Target, a lumazine-binding protein from bacteria: MHHSSTNDDIAAIQQAALDYLESQHNLDPAQMQRSIHPRMVKRTFWTHRGTGKQYLREASAEEMILLAASYNRDGDKFPATPRKTVEILDVQASVASVKLTADEWIDYMHLVKINDQWTVINVLWAYHDQDLHR

Starting nanobody, numbered sequentially along the chain: QVKLQESGGGLVQPGGSLRLSCASSVPIFDISTMGWYRQAPGKQRELVAGILFDDDIAYADSVKGRFTISRDDAKNTVFLQMNSLTTEDTAVYYCNAKLYTEETVEEYWGQGTQVTVSS

In silico complex, binder last:
């Protein structure tokens, strides 16, 4: 095991979660790439407008890196002082659970430490206004 | 069965433009995310443009400002408008769709269309 205090792990976990959000704000795909594992999957529920049936939507790590480069291109996806609240829910050795709260959505994250690096491997997200999931 | 068919590739001089089309055999775009990937000789396949969650449109840094992805649901077709082409854009371009059902995600690829940018 890499010699690291619990405080070093806490800081690295927080930074990975912040990098995930800030990369989208800053149009920085390299920052996104540093925050996520190459096998990361982001998921949410969605409602098909035509049938009314729900399904699970996914985005891959590659898709999220692409999104970071473009998401806030027009400067209108975040307020002047964006909300970036990181709450570490639990840390057990080399795995962690985090709640990241942004202005429009919440990300529940699982992180893993591999080769002394903490990265996000799962994101389960939702808009605060769940009526937007259609 | 879903089939994706790309068209619109070809040989073009630097600075030129091409419009790629990806037609689906059935109407799938309501339940899909879509992307254009490319693979240059000796390189990994890379995602260059996508219509992602919430119809968010995204582009790789290497193509943004020059490429535009769009779709026409009535024609069941996704487009990639490529402007200001350079030799670095030479690749086989592939259309991809990921269909989300209640129980699974199904991924489909077109056969690819060659884009060659050369003097």
């Amino acid at each position: 095991m890499h010699h690291s205090s619990t405080n070093d792990d806490i800081a690295a976990i927080q930074q990975a979660a912040l990098d995930y959000l800030e990369s989208q704000h800053n149009l920085d795909p390299a920052q996104m790439q540093r925050s996520i594992h190459p096998r990361m999957v982001k998921r949410t529920f969605w409602t098909h407008r035509g049938t009314g049936k729900q399904y699970l939507r996914e985005a891959s790590a590659e898709e999220m890196i692409l999104l970071a480069a473009s998401y806030n291109r027009d400067g209108d996806k975040f307020p002047a002082t964006p909300r970036k609240t990181v709450e570490i829910l639990d840390v057990q050795a080399s795995v962690a659970s985090v709640k990241l709260t942004a202005d429009e959505w919440i990300d529940y994250m699982h992180l893993v430490k591999i080769n002394d690096q903490w990265t996000v491997i799962n994101v389960l997200w939702a808009y605060h206004d769940q009526d937007l999931h259609r | 069965q879903v089939k994706l068919q790309e068209s619109g590739g070809g040989l073009v001089q630097p600075g030129g433009s091409l419009r790629l089309s990806c037609a689906s055999s059935v109407p799938i775009f309501d339940i899909s995310t879509m992307g254009w990937y490319r693979q240059a000789p000796g390189k990994q396949r890379e995602l260059v443009a996508g219509i992602l969650f919430d119809d968010d449109i995204a582009y790789a840094d290497s193509v943004k400002g020059r490429f535009t992805i769009s779709r026409d649901d009535a024609k069941n077709t996704v487009f990639l408008q490529m402007n200001s082409l350079t030799t670095e854009d030479t690749a086989v371009y592939y259309c991809n769709a990921k269909l989300y059902t209640e129980e699974t995600v199904e991924e489909y690829w077109g056969q690819g269309t060659q884009v060659t940018v050369s003097s």

All structures and changes in binding described here are computed predictions, not measurements.

## Candidate 1

Y59N/Y100R sharply lowers predicted affinity relative to the starting design, the first incumbent. In the incumbent, Y59 (CDR2) hydrogen-bonds through its backbone to target S70, while Y100 (CDR3) lies against target Y55, R57 and E58 and bonds to the E58 backbone. The candidate cannot be placed reliably, so its contacts are unknown.

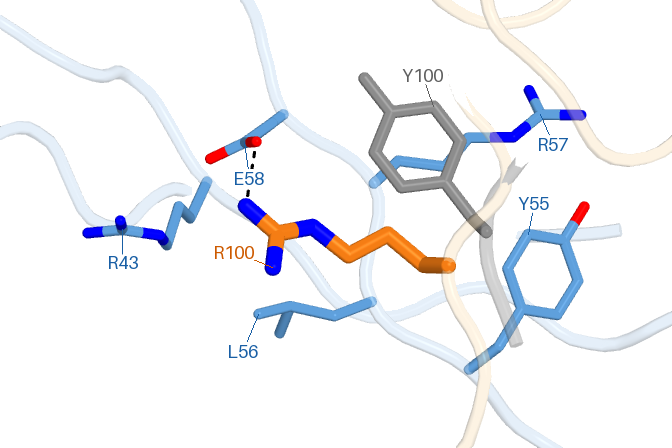
Y100R near target Y55, R57 and E58, with the old side chain gray, the new one orange and target residues blue. These views use one predicted model apiece and draw its polar contacts as dashes; some don't hold up in repeat predictions, and the text doesn't count them.

## Candidate 2

F53Y/K98N is far inferior by the score. Binder F53 (CDR2) rests against target R57, E58, A59 and W125, and K98 (CDR3) forms a salt bridge with target E63. No dependable pose emerges, although neutral asparagine could not preserve that charge pair.

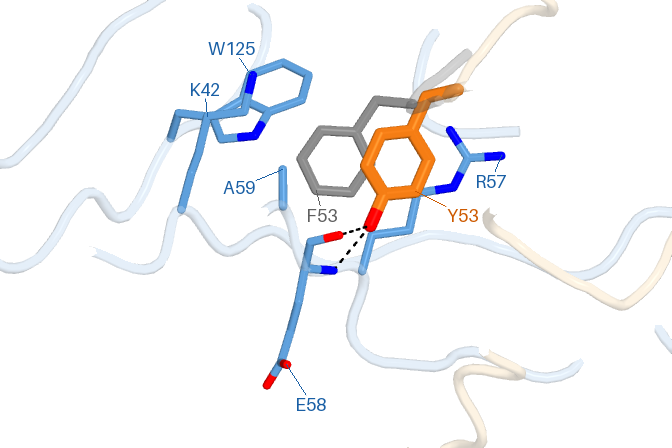
F53Y with target R57, E58, A59 and W125.

## Candidate 3

With D54E/D56Y in CDR2, predicted affinity rises, and both mutations are carried forward. Binder D54 contacts target W46 and hydrogen-bonds to Y127; the longer glutamate instead bonds to target Y55 and pairs with R57. Where binder D56 only grazes the surface, tyrosine packs against the target's helical L67 and Y71, suitable partners for an aromatic ring. Either gain may offset the contacts lost with target H48 and W125, and between binder A58 and target L67.

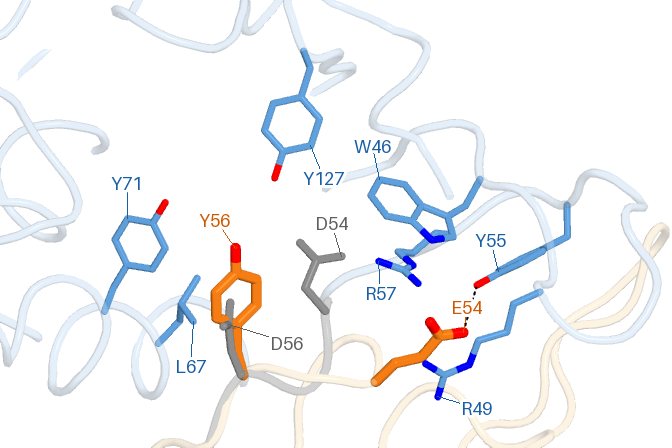
D54E/D56Y with target Y55, R57, L67 and Y71, the old binder superposed on the new pose.

## Candidate 4

K98N/V105N, in CDR3, makes the modelled interaction much weaker. The salt bridge from binder K98 to target E63 gives way to a marginal contact. Binder N105 packs and hydrogen-bonds with target E58, which valine only brushes, but this apparently cannot replace the charge pair.

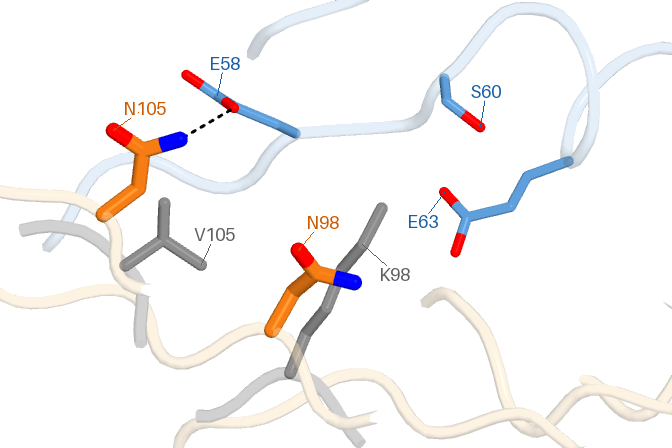
K98N/V105N with target E58, S60 and E63.

## Candidate 5

S32D/Y100L is superior by the score and becomes the incumbent. In CDR1, S32 hardly reaches target Y55 and R57, whereas aspartate hydrogen-bonds to the first and forms a salt bridge with the second. Binder L100 sits against target H48 and Y55, giving up tyrosine's contacts along L56 to E58, and binder K98 takes over bonding to the E58 backbone. Binder E54 gains a bond to target W46, while Y59 loses its bond to target S70. Neither mutation can be credited alone.

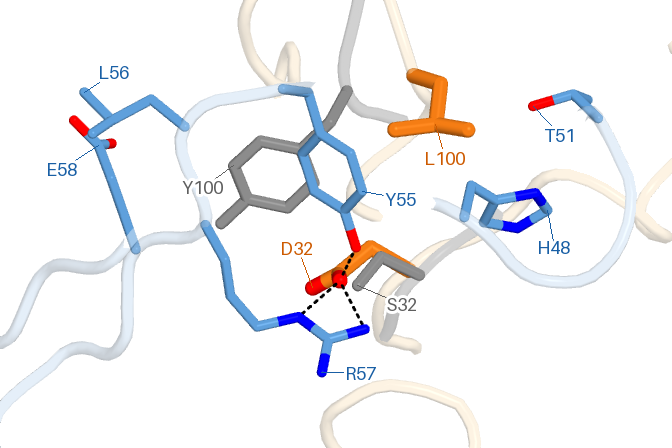
S32D/Y100L with target H48, Y55, R57 and E58.

## Candidate 6

F53W/E102Y causes a steep fall in predicted affinity. The incumbent's F53 now lies against target R57, A59 and E63, while E102 (CDR3) skims target Q54. Both replacements add bulk, but without a trustworthy pose the cause stays open.

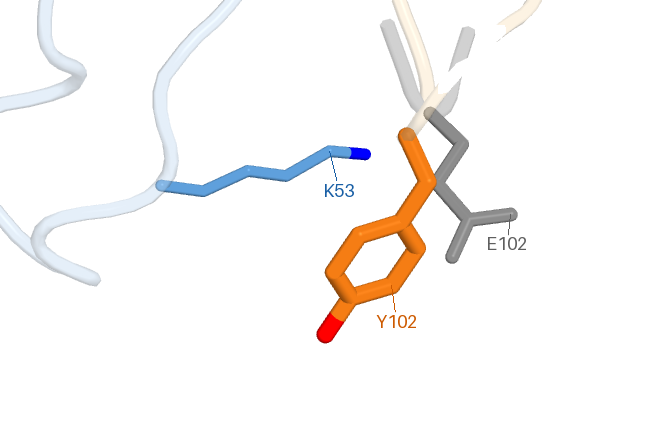
E102Y beside target K53.

## Candidate 7

With Y59L/K98I, the modelled interaction gets far weaker. Binder Y59 is only loosely near target L66 and A69, whereas K98 engages both target E63 and the E58 backbone. The new binding mode is uncertain, but isoleucine can make neither polar contact, a plausible cause.

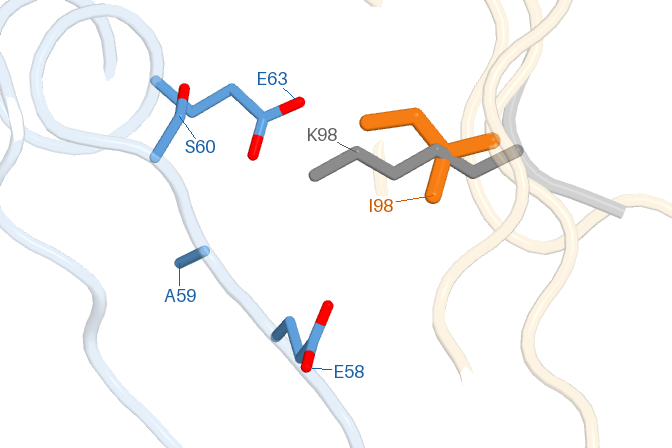
K98I with target E58 and E63, the variant superposed on the earlier design's pose.

## Candidate 8

D32Y/F53Y is markedly inferior by the score. It removes the binder carboxylate paired with target R57 and adds a hydroxyl to the ring beside target A59 and E63. Either could be disruptive; the complex is too uncertain to tell.

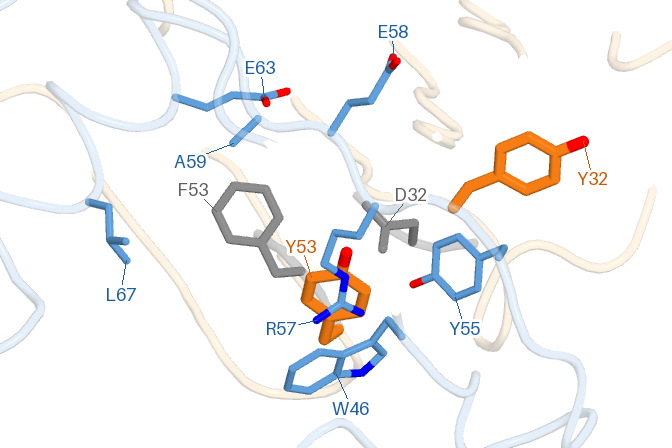
D32Y/F53Y with target Y55, R57, A59 and E63, the variant overlaid on the earlier design's pose.

## Candidate 9

For E54D/Y59N, predicted affinity decreases greatly. The incumbent's E54 hydrogen-bonds to target W46, H48 and the R49 backbone and pairs with R57; aspartate merely rests against W46. Binder position 59 remains peripheral. This suggests that position 54 needs glutamate's extra methylene to bring its charge within reach.

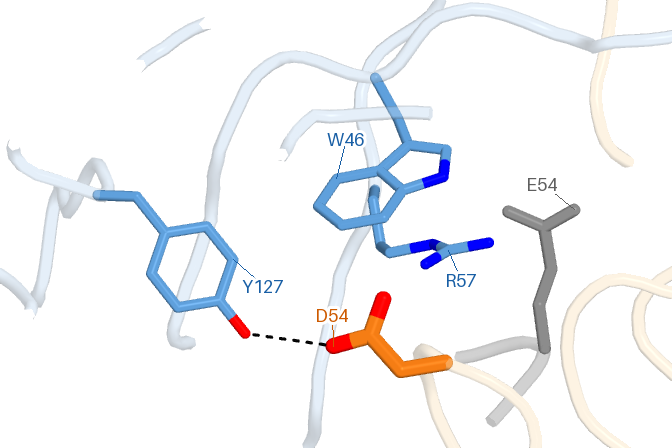
E54D with target W46, R57 and Y127, the old binder superposed on the new pose.

## Candidate 10

D55G/Y59R, in CDR2, greatly weakens the modelled interaction. Glycine removes the binder's salt bridge to target R49, and arginine puts a positive charge where tyrosine grazes target L66 and A69. Both may suit the surface poorly, though no credible pose confirms this.

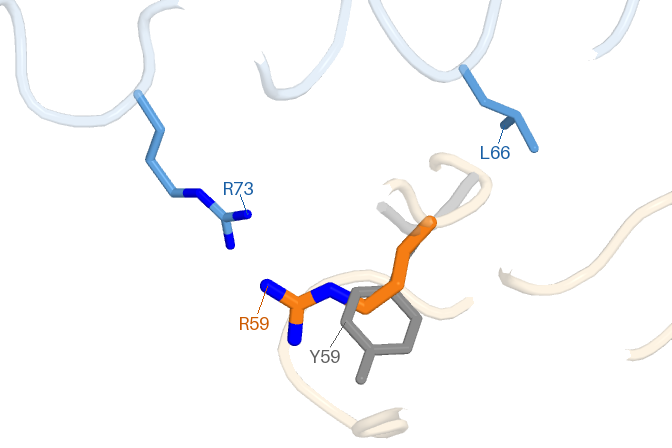
Y59R with target L66 and R73.

## Candidate 11

With F29W/F53L, predicted affinity falls sharply. Binder F29 (CDR1), in faint contact with target H48, is enlarged, and the flat ring against target R57, A59 and E63 becomes a smaller, branched group. The resulting contacts cannot be assigned.

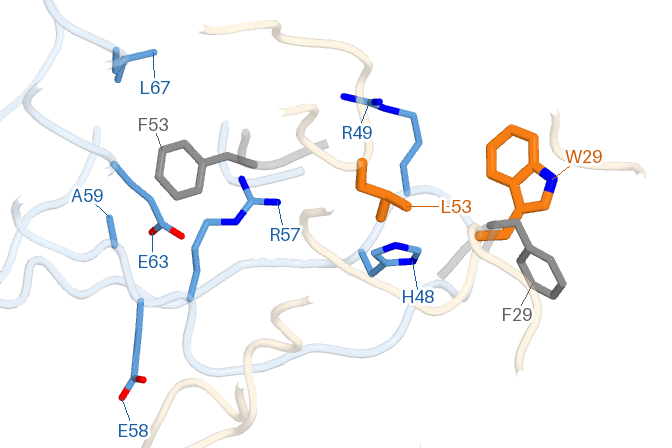
F29W/F53L with target H48, R57, A59 and E63, the variant overlaid on the earlier design's pose.

## Candidate 12

F53W/L100H is inferior by the score. Binder W53 keeps target R57 and A59, trades E63 for M64 and L67, and bonds to the E58 backbone. Binder H100 keeps target Y55 but exchanges H48 for R57. Despite some gains elsewhere, binder K98 and E54 lose their bonds to target E58 and W46, respectively, so the new rings may unsettle more valuable interactions.

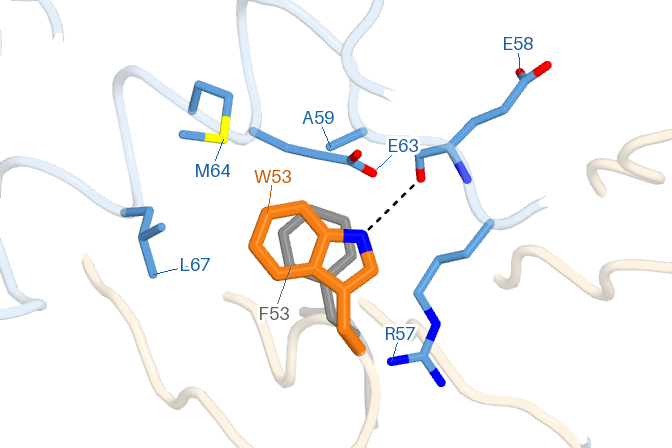
F53W with target R57, E58, A59, M64 and L67.

## Candidate 13

D32K/L100W brings a large decrease in predicted affinity. Lysine reverses the charge facing target R57, and tryptophan adds bulk beside target H48 and Y55. Repulsion and crowding are reasonable guesses in the absence of a reliable structure.

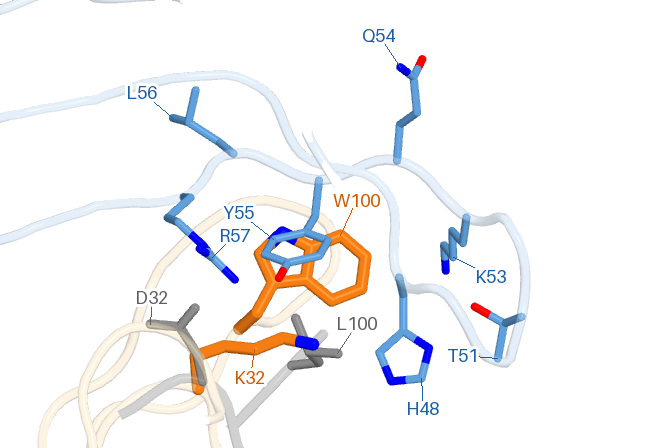
D32K/L100W with target H48, Y55 and R57.

## Candidate 14

With T101G/E106D in CDR3, the modelled interaction gets stronger, and both mutations are kept. Neither position contacts the target consistently, before or after. Altered loop flexibility is possible, but direct contacts do not explain the gain.

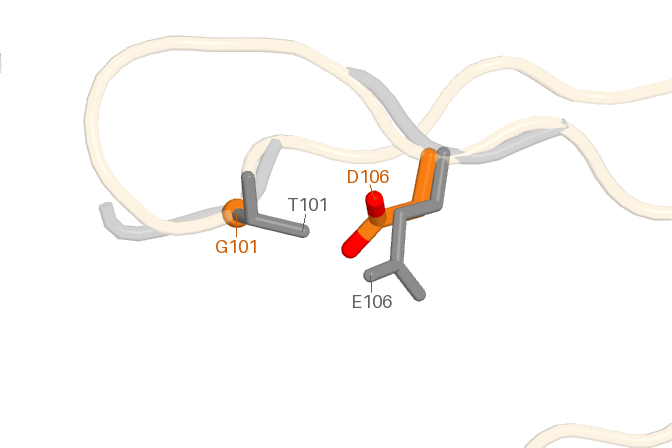
T101G/E106D, with no target residue near enough to draw.

## Candidate 15

F53L/Y59F is far inferior to the incumbent by the score. Leucine retains target R57 but loses A59 and E63, perhaps because it covers less surface than the ring. Binder F59 and Y56 gain hydrogen bonds with target S70, yet binder E54 loses its bonds to target W46 and H48, apparently a poor exchange.

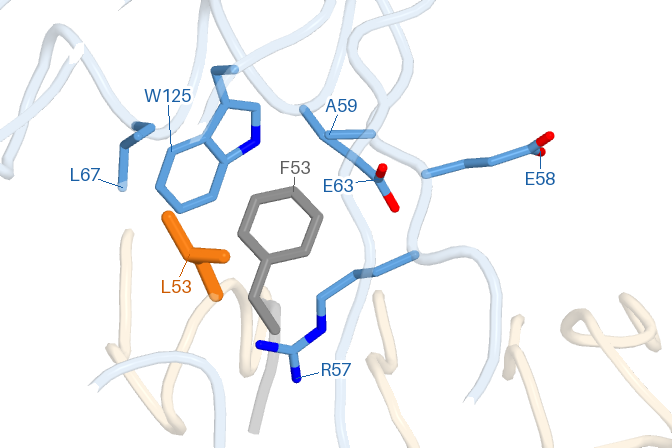
F53L with target R57, A59 and E63.

## Final design

The best design carries S32D/D54E/D56Y/Y100L/T101G/E106D, and its predicted affinity is far above that of the start, with a confidently modelled interface.

Final sequence: QVKLQESGGGLVQPGGSLRLSCASSVPIFDIDTMGWYRQAPGKQRELVAGILFEDYIAYADSVKGRFTISRDDAKNTVFLQMNSLTTEDTAVYYCNAKLLGEETVDEYWGQGTQVTVSS

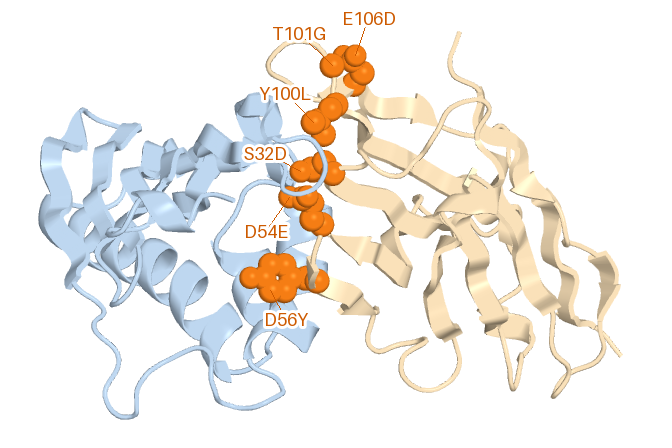
The final complex, with the target pale blue, the binder pale orange and side chains that differ from the start as orange spheres.

The predictions favor acidic binder residues facing the target's arginines: D32 and the long-reaching E54 at R57, and D55 at R49. They also favor lysine at binder position 98, linking target E63 and the E58 backbone. Nonpolar packing completes the interface, with binder L47, L52 and Y56 along the target helix from E62 to Y71, F53 against target R57, A59 and E63, and L100 beside target H48 and Y55.

Changes to avoid include removing or reversing these charges, shortening E54, replacing F53 with leucine, tyrosine or tryptophan, and putting arginine, histidine or tryptophan at position 100. Because the mutations come in pairs, each single-position preference remains an inference.